Sequence variants of a minibinder against a histidine kinase

The target was a histidine kinase from Pseudomonadota.

Target sequence, possibly a single domain: MTIARPVATAVAALLMIAPAFAKNFAVPTKNPAVTITVPNDWKTQAIGYGYSARPQDESVFFSVEFADARNIDKMMATNDAWMKENKIKKVEPIKADAPLNGIPATVFQYRTTDENGPTKVDFILLPAGENRVIMLTVWGSDEEREAHGNELDAIFGSIKSIN

Starting binder sequence: NRNFETDGNDPEALAEAELALQIQDLTQELESGKISIEEYEEKVIELAKEKGLEDYAKEVVKFAAENVSDPKVKALLEEFLRSLQ

The predicted pose of the binder on its target:
């Protein structure tokens, strides 16, 4: 075993003043398509093809998941079932195309109600290469999202394509 | 709140995501000084062996090394990766 000594570390560390610690993820876990960071104090959970995250007050839900682009219709049907399970009233979404950090994105936005009153669900699809898509989910009312707006902006601003 | 899973029965994909999350948490503890590099290495090896994901754990540690901001921690992780070869 060889002892390595990081000779320049102390000076570089003093120049690297960064915000609070953040958790870094690659999605999917193998051959990743994107990287994303979430605030360190958010509650994170592994899910089958990605991660979910919520602030400590759990007022907003966020997830990032990998899916096969050939299965988009099945994925959207699963989204409908998920909304039903969470007692989110089904409505017609507004569909829009807009870039997310320079990545082409398709957004399906549902302005609706849940058990707590008015809310909003966004499913955001990012292309992730051949037959691959990344889906982001955001669930929370305008007020709940505004209360965590800086954190949500940081999450979205952190999303980078790995090409 | 339930996640979006089109097939919730891919236990290898879930185990990989769980291992990546566990190693991310250990990396944060290493960066904050809560654990030593020796504790980090032992815990990563143990977790990887328990899940049968030793090769994947190398990929996760490599990702951690690429993304930590502390140069001392980066060097420690790079040394760990070399020891796994």
């Amino acid at each position: 075993m060889t002892i390595a000594r990081p000779v320049a570390t102390a000076v570089a560390a003093l120049l690297m003043i960064a915000p609070a610690f953040a958790k870094n993820f690659a999605v999917p876990t193998k051959n990743p398509a994107v990287t994303i960071t979430v605030p360190n104090d958010w509650k994170t959970q592994a899910i089958g093809y990605g991660y979910s995250a919520r602030p400590q007050d759990e007022s907003v839900f966020f997830s990032v998941e990998f899916a096969d682009a050939r299965n988009i219709d099945k994925m959207m049907a699963t989204n409908d079932a998920w909304m039903k399970e969470n007692k989110i009233k089904k409505v017609e979404p507004i569909k829009a195309d807009a870039p997310l950090n320079g990545i082409p994105a398709t957004v399906f936005q549902y302005r609706t109600t849940d058990e707590n009153g008015p809310t909003k669900v966004d499913f955001i699809l990012l292309p992730a290469g051949e037959n691959r898509v990344i889906m982001l989910t955001v669930w929370g009312s305008d007020e709940e999202r505004e209360a965590h707006g800086n954190e949500l902006d940081a999450i979205f601003g952190s999303i980078k394509s790995i090409n | 709140n339930r996640n979006f899973e089109t097939d919730g029965n891919d236990p290898e994909a879930l185990a990989e995501a769980e291992l990546a999350l566990q190693i991310q948490d250990l990396t944060q503890e290493l960066e904050s000084g809560k654990i030593s590099i020796e504790e980090y290495e032992e815990k990563v090896i143990e977790l990887a062996k328990e899940k049968g994901l030793e090769d994947y754990a190398k990929e996760v540690v490599k990702f951690a090394a690429e993304n930590v901001s502390d140069p001392k921690v980066k060097a420690l992780l790079e040394e760990f990766l070399r020891s796994l070869q």

All structures and outcomes described here were computed rather than measured, and real binding may differ from these predictions.

The first variant carried Asp10Val, at a binder loop position that rested against target Tyr49. Predicted binding was greatly reduced. The variant could not be placed reliably on the target, so the cause was uncertain, although a branched, nonpolar valine may suit this loop less well than aspartate.

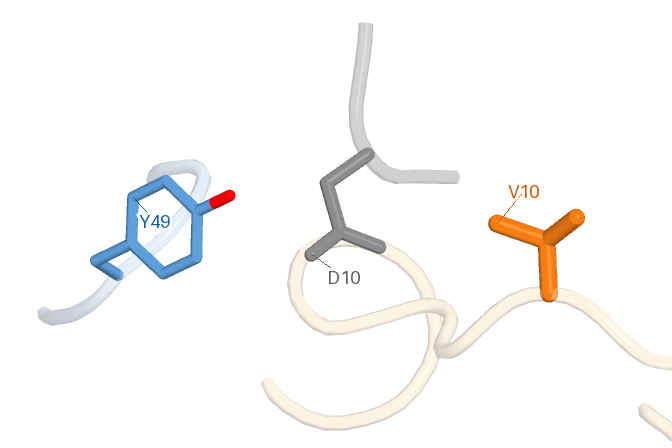
Asp10Val beside target Tyr49, overlaid on the earlier pose, with the old side chain in gray, the new one in orange and the target residue in blue. Only one of the repeated predictions is pictured each time, with dashes for its possible hydrogen bonds; some don't hold up in repeat predictions, and the text doesn't count them.

Phe4Arg and Glu16Gln were introduced together. In the binder loop, Phe4 touched target Met135, while Glu16 in helix 1 formed a hydrogen bond to target Thr29 and a salt bridge with Lys30. The pair was predicted to diminish binding, and no dependable model of the complex emerged. Losing either the aromatic ring or the negative charge could have been responsible.

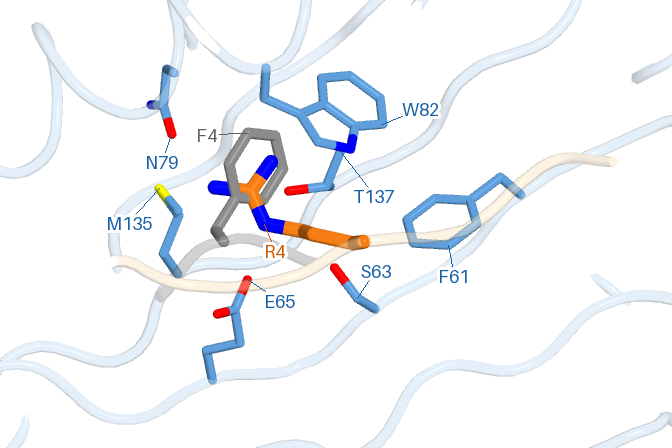
Phe4Arg overlaid on the earlier pose, near target Glu65, Trp82 and Met135.

Thr6Gln altered a loop residue that only grazed target Lys74. Predicted binding was essentially unchanged, and the starting design was retained. The longer glutamine lay against target Ala67, a contact that apparently added little.

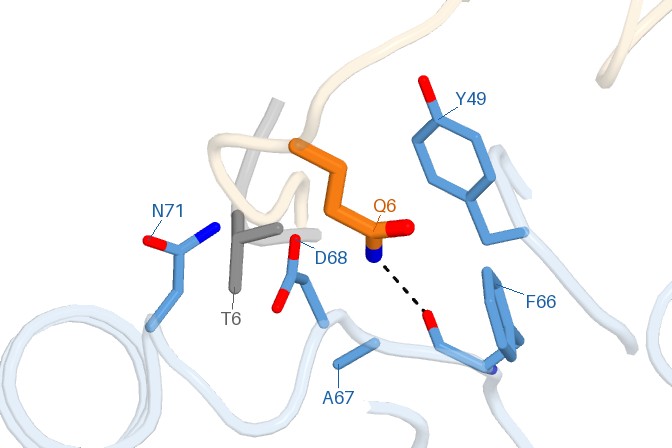
Thr6Gln near target Phe66, Ala67 and Asp68, with the earlier binder overlaid on the new pose.

Glu5Asn replaced the neighboring loop residue, which had no persistent contact with the target. This mutation was predicted to boost binding, and the variant became the best design so far. Asn5 packed against target Tyr49 and formed a hydrogen bond to the backbone of Asp68. A short, neutral amide can donate a hydrogen bond, as glutamate cannot, and probably sat more comfortably near that acidic residue.

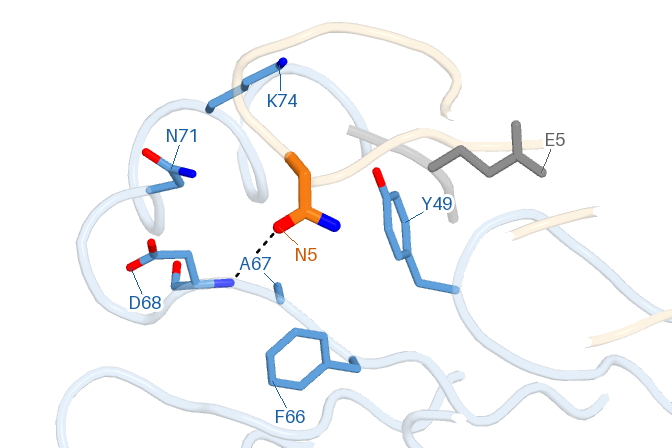
Glu5Asn near target Tyr49, Phe66 and Asp68, with the earlier binder overlaid on the new pose.

In helix 1, Gln24Lys changed a residue that lay against target Lys23. Predicted binding was sharply reduced relative to the best design so far. No reliable bound arrangement was found, but repulsion between the new lysine and target Lys23 was a plausible cause.

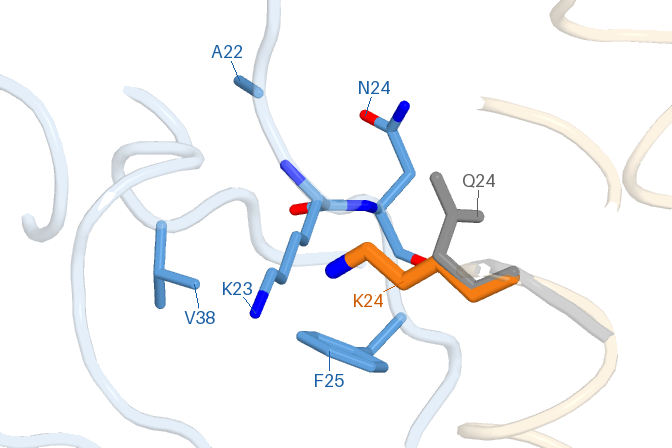
Gln24Lys overlaid on the earlier pose, near target Lys23, Asn24 and Phe25.

The next variant combined the loop reversion Asn5Glu with Ala13Leu in helix 1. Both outgoing residues touched target Tyr49, and Asn5 also bonded to the backbone of target Asp68. Together, the mutations were predicted to diminish binding. Leu13 still touched Tyr49, but Glu5 made no lasting contact. Hydrogen bonds from binder Asp10 to target Tyr49 and from binder Gln28 to the target Ala22 backbone disappeared, while binder Glu31 gained contact with target Phe21. Removing Asn5 probably contributed, although the leucine's effect was not isolated.

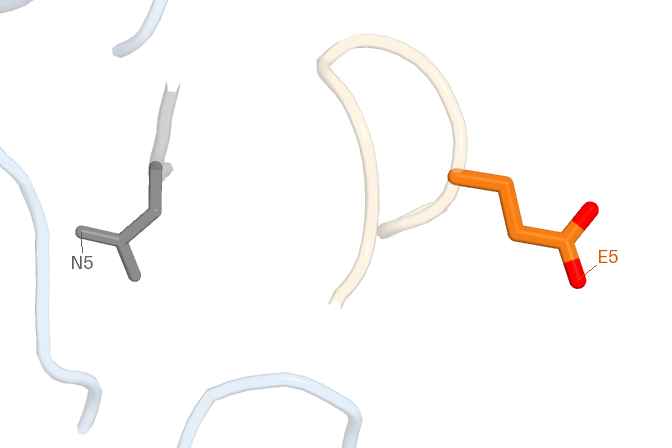
Asn5Glu, with the earlier binder overlaid on the new pose and no target residue near enough to draw.

Gln24Glu placed an acidic side chain where the glutamine had rested on target Lys23. Predicted binding was greatly improved, and Glu24 was carried forward with Asn5. The glutamate contacted target Lys23 and Asn24, forming hydrogen bonds to the backbone and side chain of the latter. Binder Asn67 also reached target Asn24, although binder Arg2 lost its packing against target Thr137 and binder Gln28 its bond to target Asn40. Given the opposite result with lysine, charge complementarity near Lys23 and the new hydrogen bonds were the likely explanation.

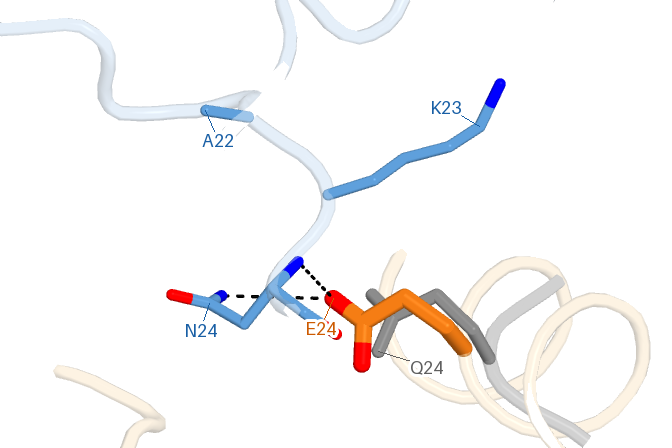
Gln24Glu with target Ala22, Lys23 and Asn24.

Ala17Ser in helix 1 was paired with Tyr56Thr in helix 3. Ala17 had packed against target Tyr51 and bonded to it through its own backbone, while Tyr56 had touched target Thr29 and Lys30 and bonded to the Thr29 backbone. The combination was predicted to boost binding, and both mutations were kept. Ser17 preserved the Tyr51 contacts, touched target Ala46 and added hydrogen bonds to the backbone of Ile47 and Gly50. Thr56 touched only Lys30, and binder Glu16 lost its hydrogen bond and salt bridge to that target loop. Elsewhere, binder Gln28 regained its bond to target Asn40. A small hydroxyl satisfying target backbone groups may have outweighed the losses, but neither mutation was tested alone.

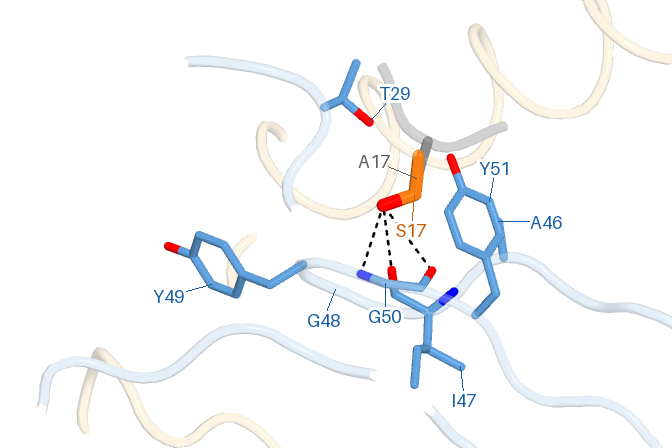
Ala17Ser among target Ala46, Ile47, Gly50 and Tyr51.

Glu24Lys reversed the charge of the helix 1 residue that contacted target Lys23 and bonded to the backbone of target Asn24. A large reduction in predicted binding followed. The lysine lay against target Lys23 and Phe25 without that hydrogen bond. The salt bridge from binder Asp25 to target Lys23 also vanished, as did the bond from the binder Ser17 backbone to target Tyr51. As with Gln24Lys, positive charge appeared poorly suited to this site.

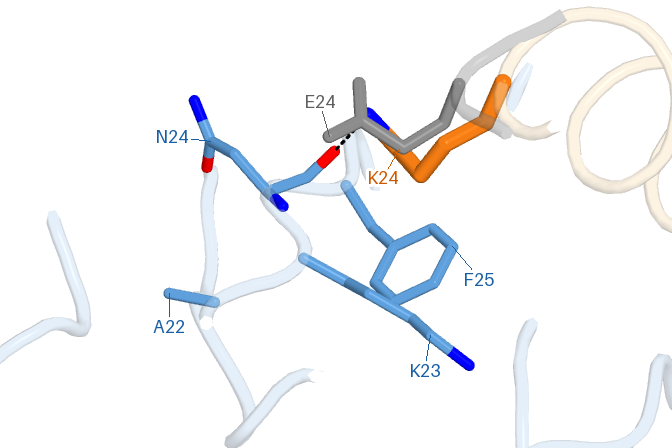
Glu24Lys with target Lys23, Asn24 and Phe25.

Ala13Lys and Glu31Phe were both in helix 1, where Ala13 touched target Gly48 and Tyr49 and Glu31 had no consistent partner. Predicted binding was reduced. Lys13 kept the alanine's contacts and Phe31 did not engage the target, but binder Asp10 lost its hydrogen bond to target Tyr49. That bond had also disappeared in the Leu13 variant, suggesting that bulk at position 13 disturbed it, although each variant carried a second mutation.

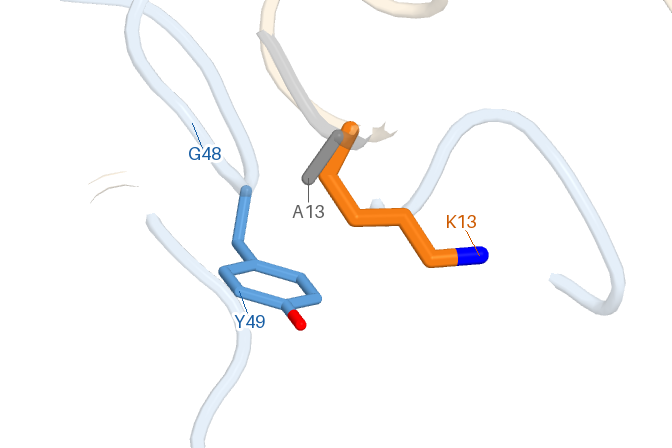
Ala13Lys beside target Gly48 and Tyr49.

Phe4Asn removed a ring from the binder loop that, in the best design so far, nestled among target Glu65, Ala67, Met75, Thr78, Asn79 and Met135. Predicted binding was about the same, and Phe4 was retained. Asn4 occupied a different site, touching target Ile47 and forming hydrogen bonds to Gln45, Ser52 and Arg54 and, through its backbone, to Trp82. Binder Arg2 left target Trp82 for polar contacts with Arg54, Ser59 and Asp114. This rearrangement may have compensated for the lost packing.

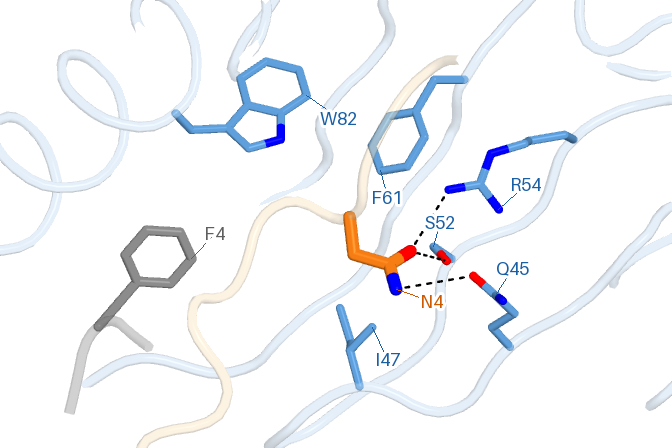
Phe4Asn near target Gln45, Ser52, Arg54 and Trp82, with the earlier binder overlaid on the new pose.

Gln28Arg replaced a helix 1 residue that formed hydrogen bonds to target Asn40 and the Ala22 backbone. The mutation left predicted binding largely unchanged and was not adopted. Arg28 rested against Asn40 without either bond, while binder Leu21 exchanged contact with target Lys23 for Ala46 and Tyr51, and binder Glu24 gained a hydrogen bond to target Asn24. These gains and losses possibly balanced.

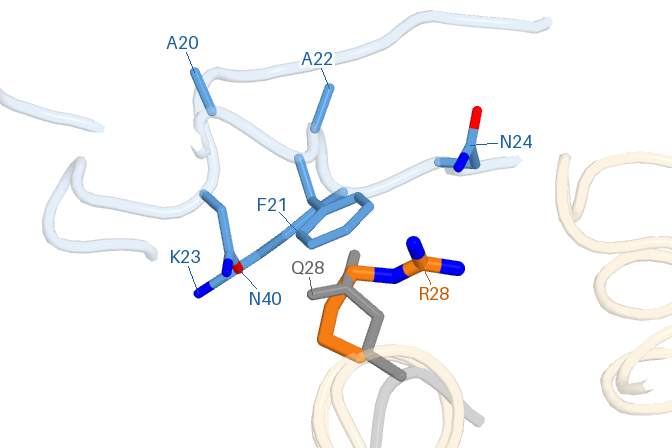
Gln28Arg with target Ala22, Lys23 and Asn40.

Phe4Tyr added a hydroxyl to the loop's aromatic ring, which lay against a target patch including Met75, Asn79 and Met135. No appreciable change in binding was predicted, so phenylalanine stayed. Tyr4 kept the same packing and added a hydrogen bond to Asn79, which may only have repaid the cost of removing the hydroxyl from water.

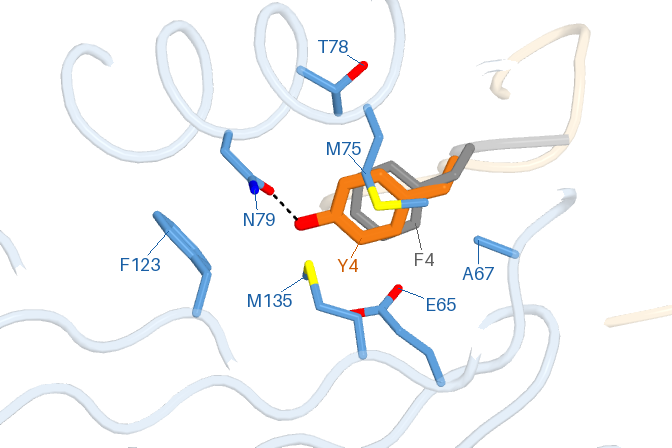
Phe4Tyr among target Met75, Thr78, Asn79 and Met135.

Asn5Glu was then combined with Leu14Gly. In the loop, Asn5 touched target Tyr49 and Phe66 and bonded to the backbone of Phe66 and Asp68, while Leu14 in helix 1 covered target Ala46 and Ile47. This pairing was predicted to diminish binding. Glu5 instead formed a salt bridge with target Lys74 and bonded through its backbone to Asn71, and Gly14 made a backbone-to-backbone hydrogen bond with target Gly48. These apparently did not replace the lost contacts, and glycine may also have loosened the helix, but the two effects could not be separated.

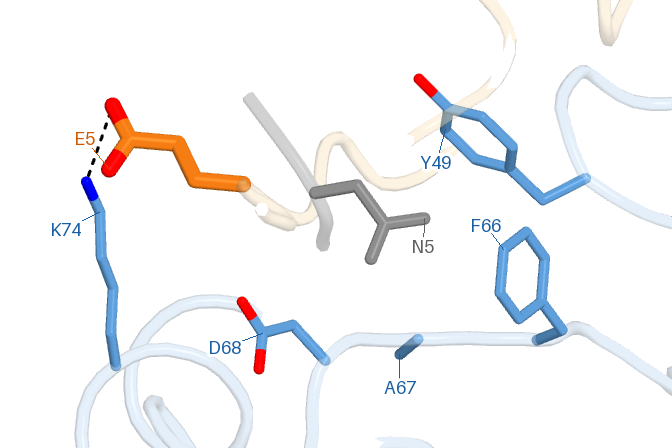
Asn5Glu with target Tyr49, Phe66, Asp68 and Lys74.

Phe4Leu substituted a smaller nonpolar side chain for the loop's ring beside target Met75 and Met135. Predicted binding was effectively unchanged, and the mutation was not kept. Leu4 left that patch and touched target Phe61, again suggesting that this end of the binder could settle in alternative arrangements.

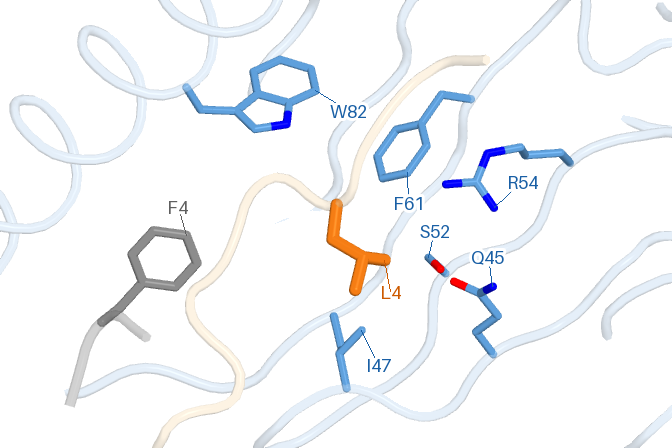
Phe4Leu near target Ile47, Phe61 and Trp82, with the earlier binder overlaid on the new pose.

In helix 3, Asn67Ile changed a residue that had no stable target contact in the best design so far. Binding was predicted to remain much the same, and asparagine was retained. Ile67 reached target Asn24, but a nonpolar contact with this polar residue probably offered little.

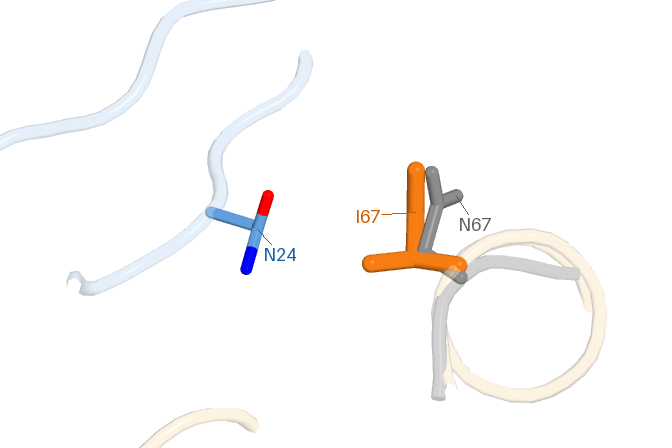
Asn67Ile beside target Asn24.

The best design overall carried Glu5Asn, Ala17Ser, Gln24Glu and Tyr56Thr, and its predicted binding was greatly improved over the starting design, with a confidently modelled interface.

Final binder sequence: NRNFNTDGNDPEALAESELALQIEDLTQELESGKISIEEYEEKVIELAKEKGLEDTAKEVVKFAAENVSDPKVKALLEEFLRSLQ

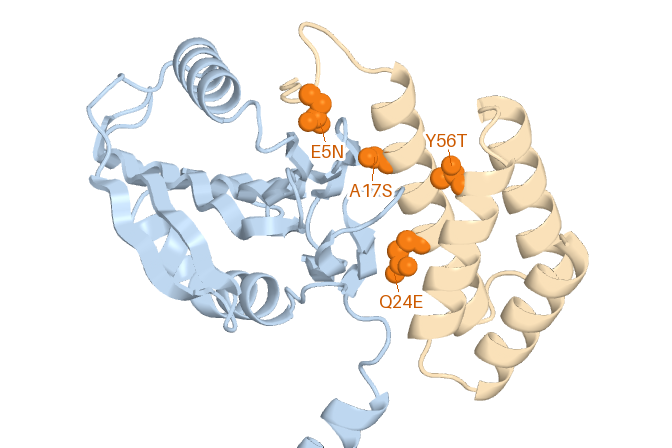
The final complex, with the target in pale blue, the binder in pale orange and the side chains that differ from the start as orange spheres.

The predictions most clearly favored glutamate at binder position 24, next to target Lys23 and Asn24, where binder Asp25 added a salt bridge to Lys23. Around target Tyr49, they favored Asn5 over glutamate and Asp10 over valine, that is, short polar side chains able to form hydrogen bonds. The small hydroxyl-bearing Ser17 and Thr56 were favored as a pair. Binder Leu14, Leu21 and Phe63 supplied nonpolar packing against the target strands, and Arg2 formed a salt bridge with target Glu65, although the last three were never varied. Position 4 accepted aromatic, aliphatic and polar residues, and positions 6, 28 and 67 tolerated the single substitutions tried. The predictions argued most strongly against lysine at position 24 and valine at position 10. With less certainty, because the mutations came in pairs, they also disfavored bulky residues at position 13, glycine at position 14, and Arg4 combined with Gln16.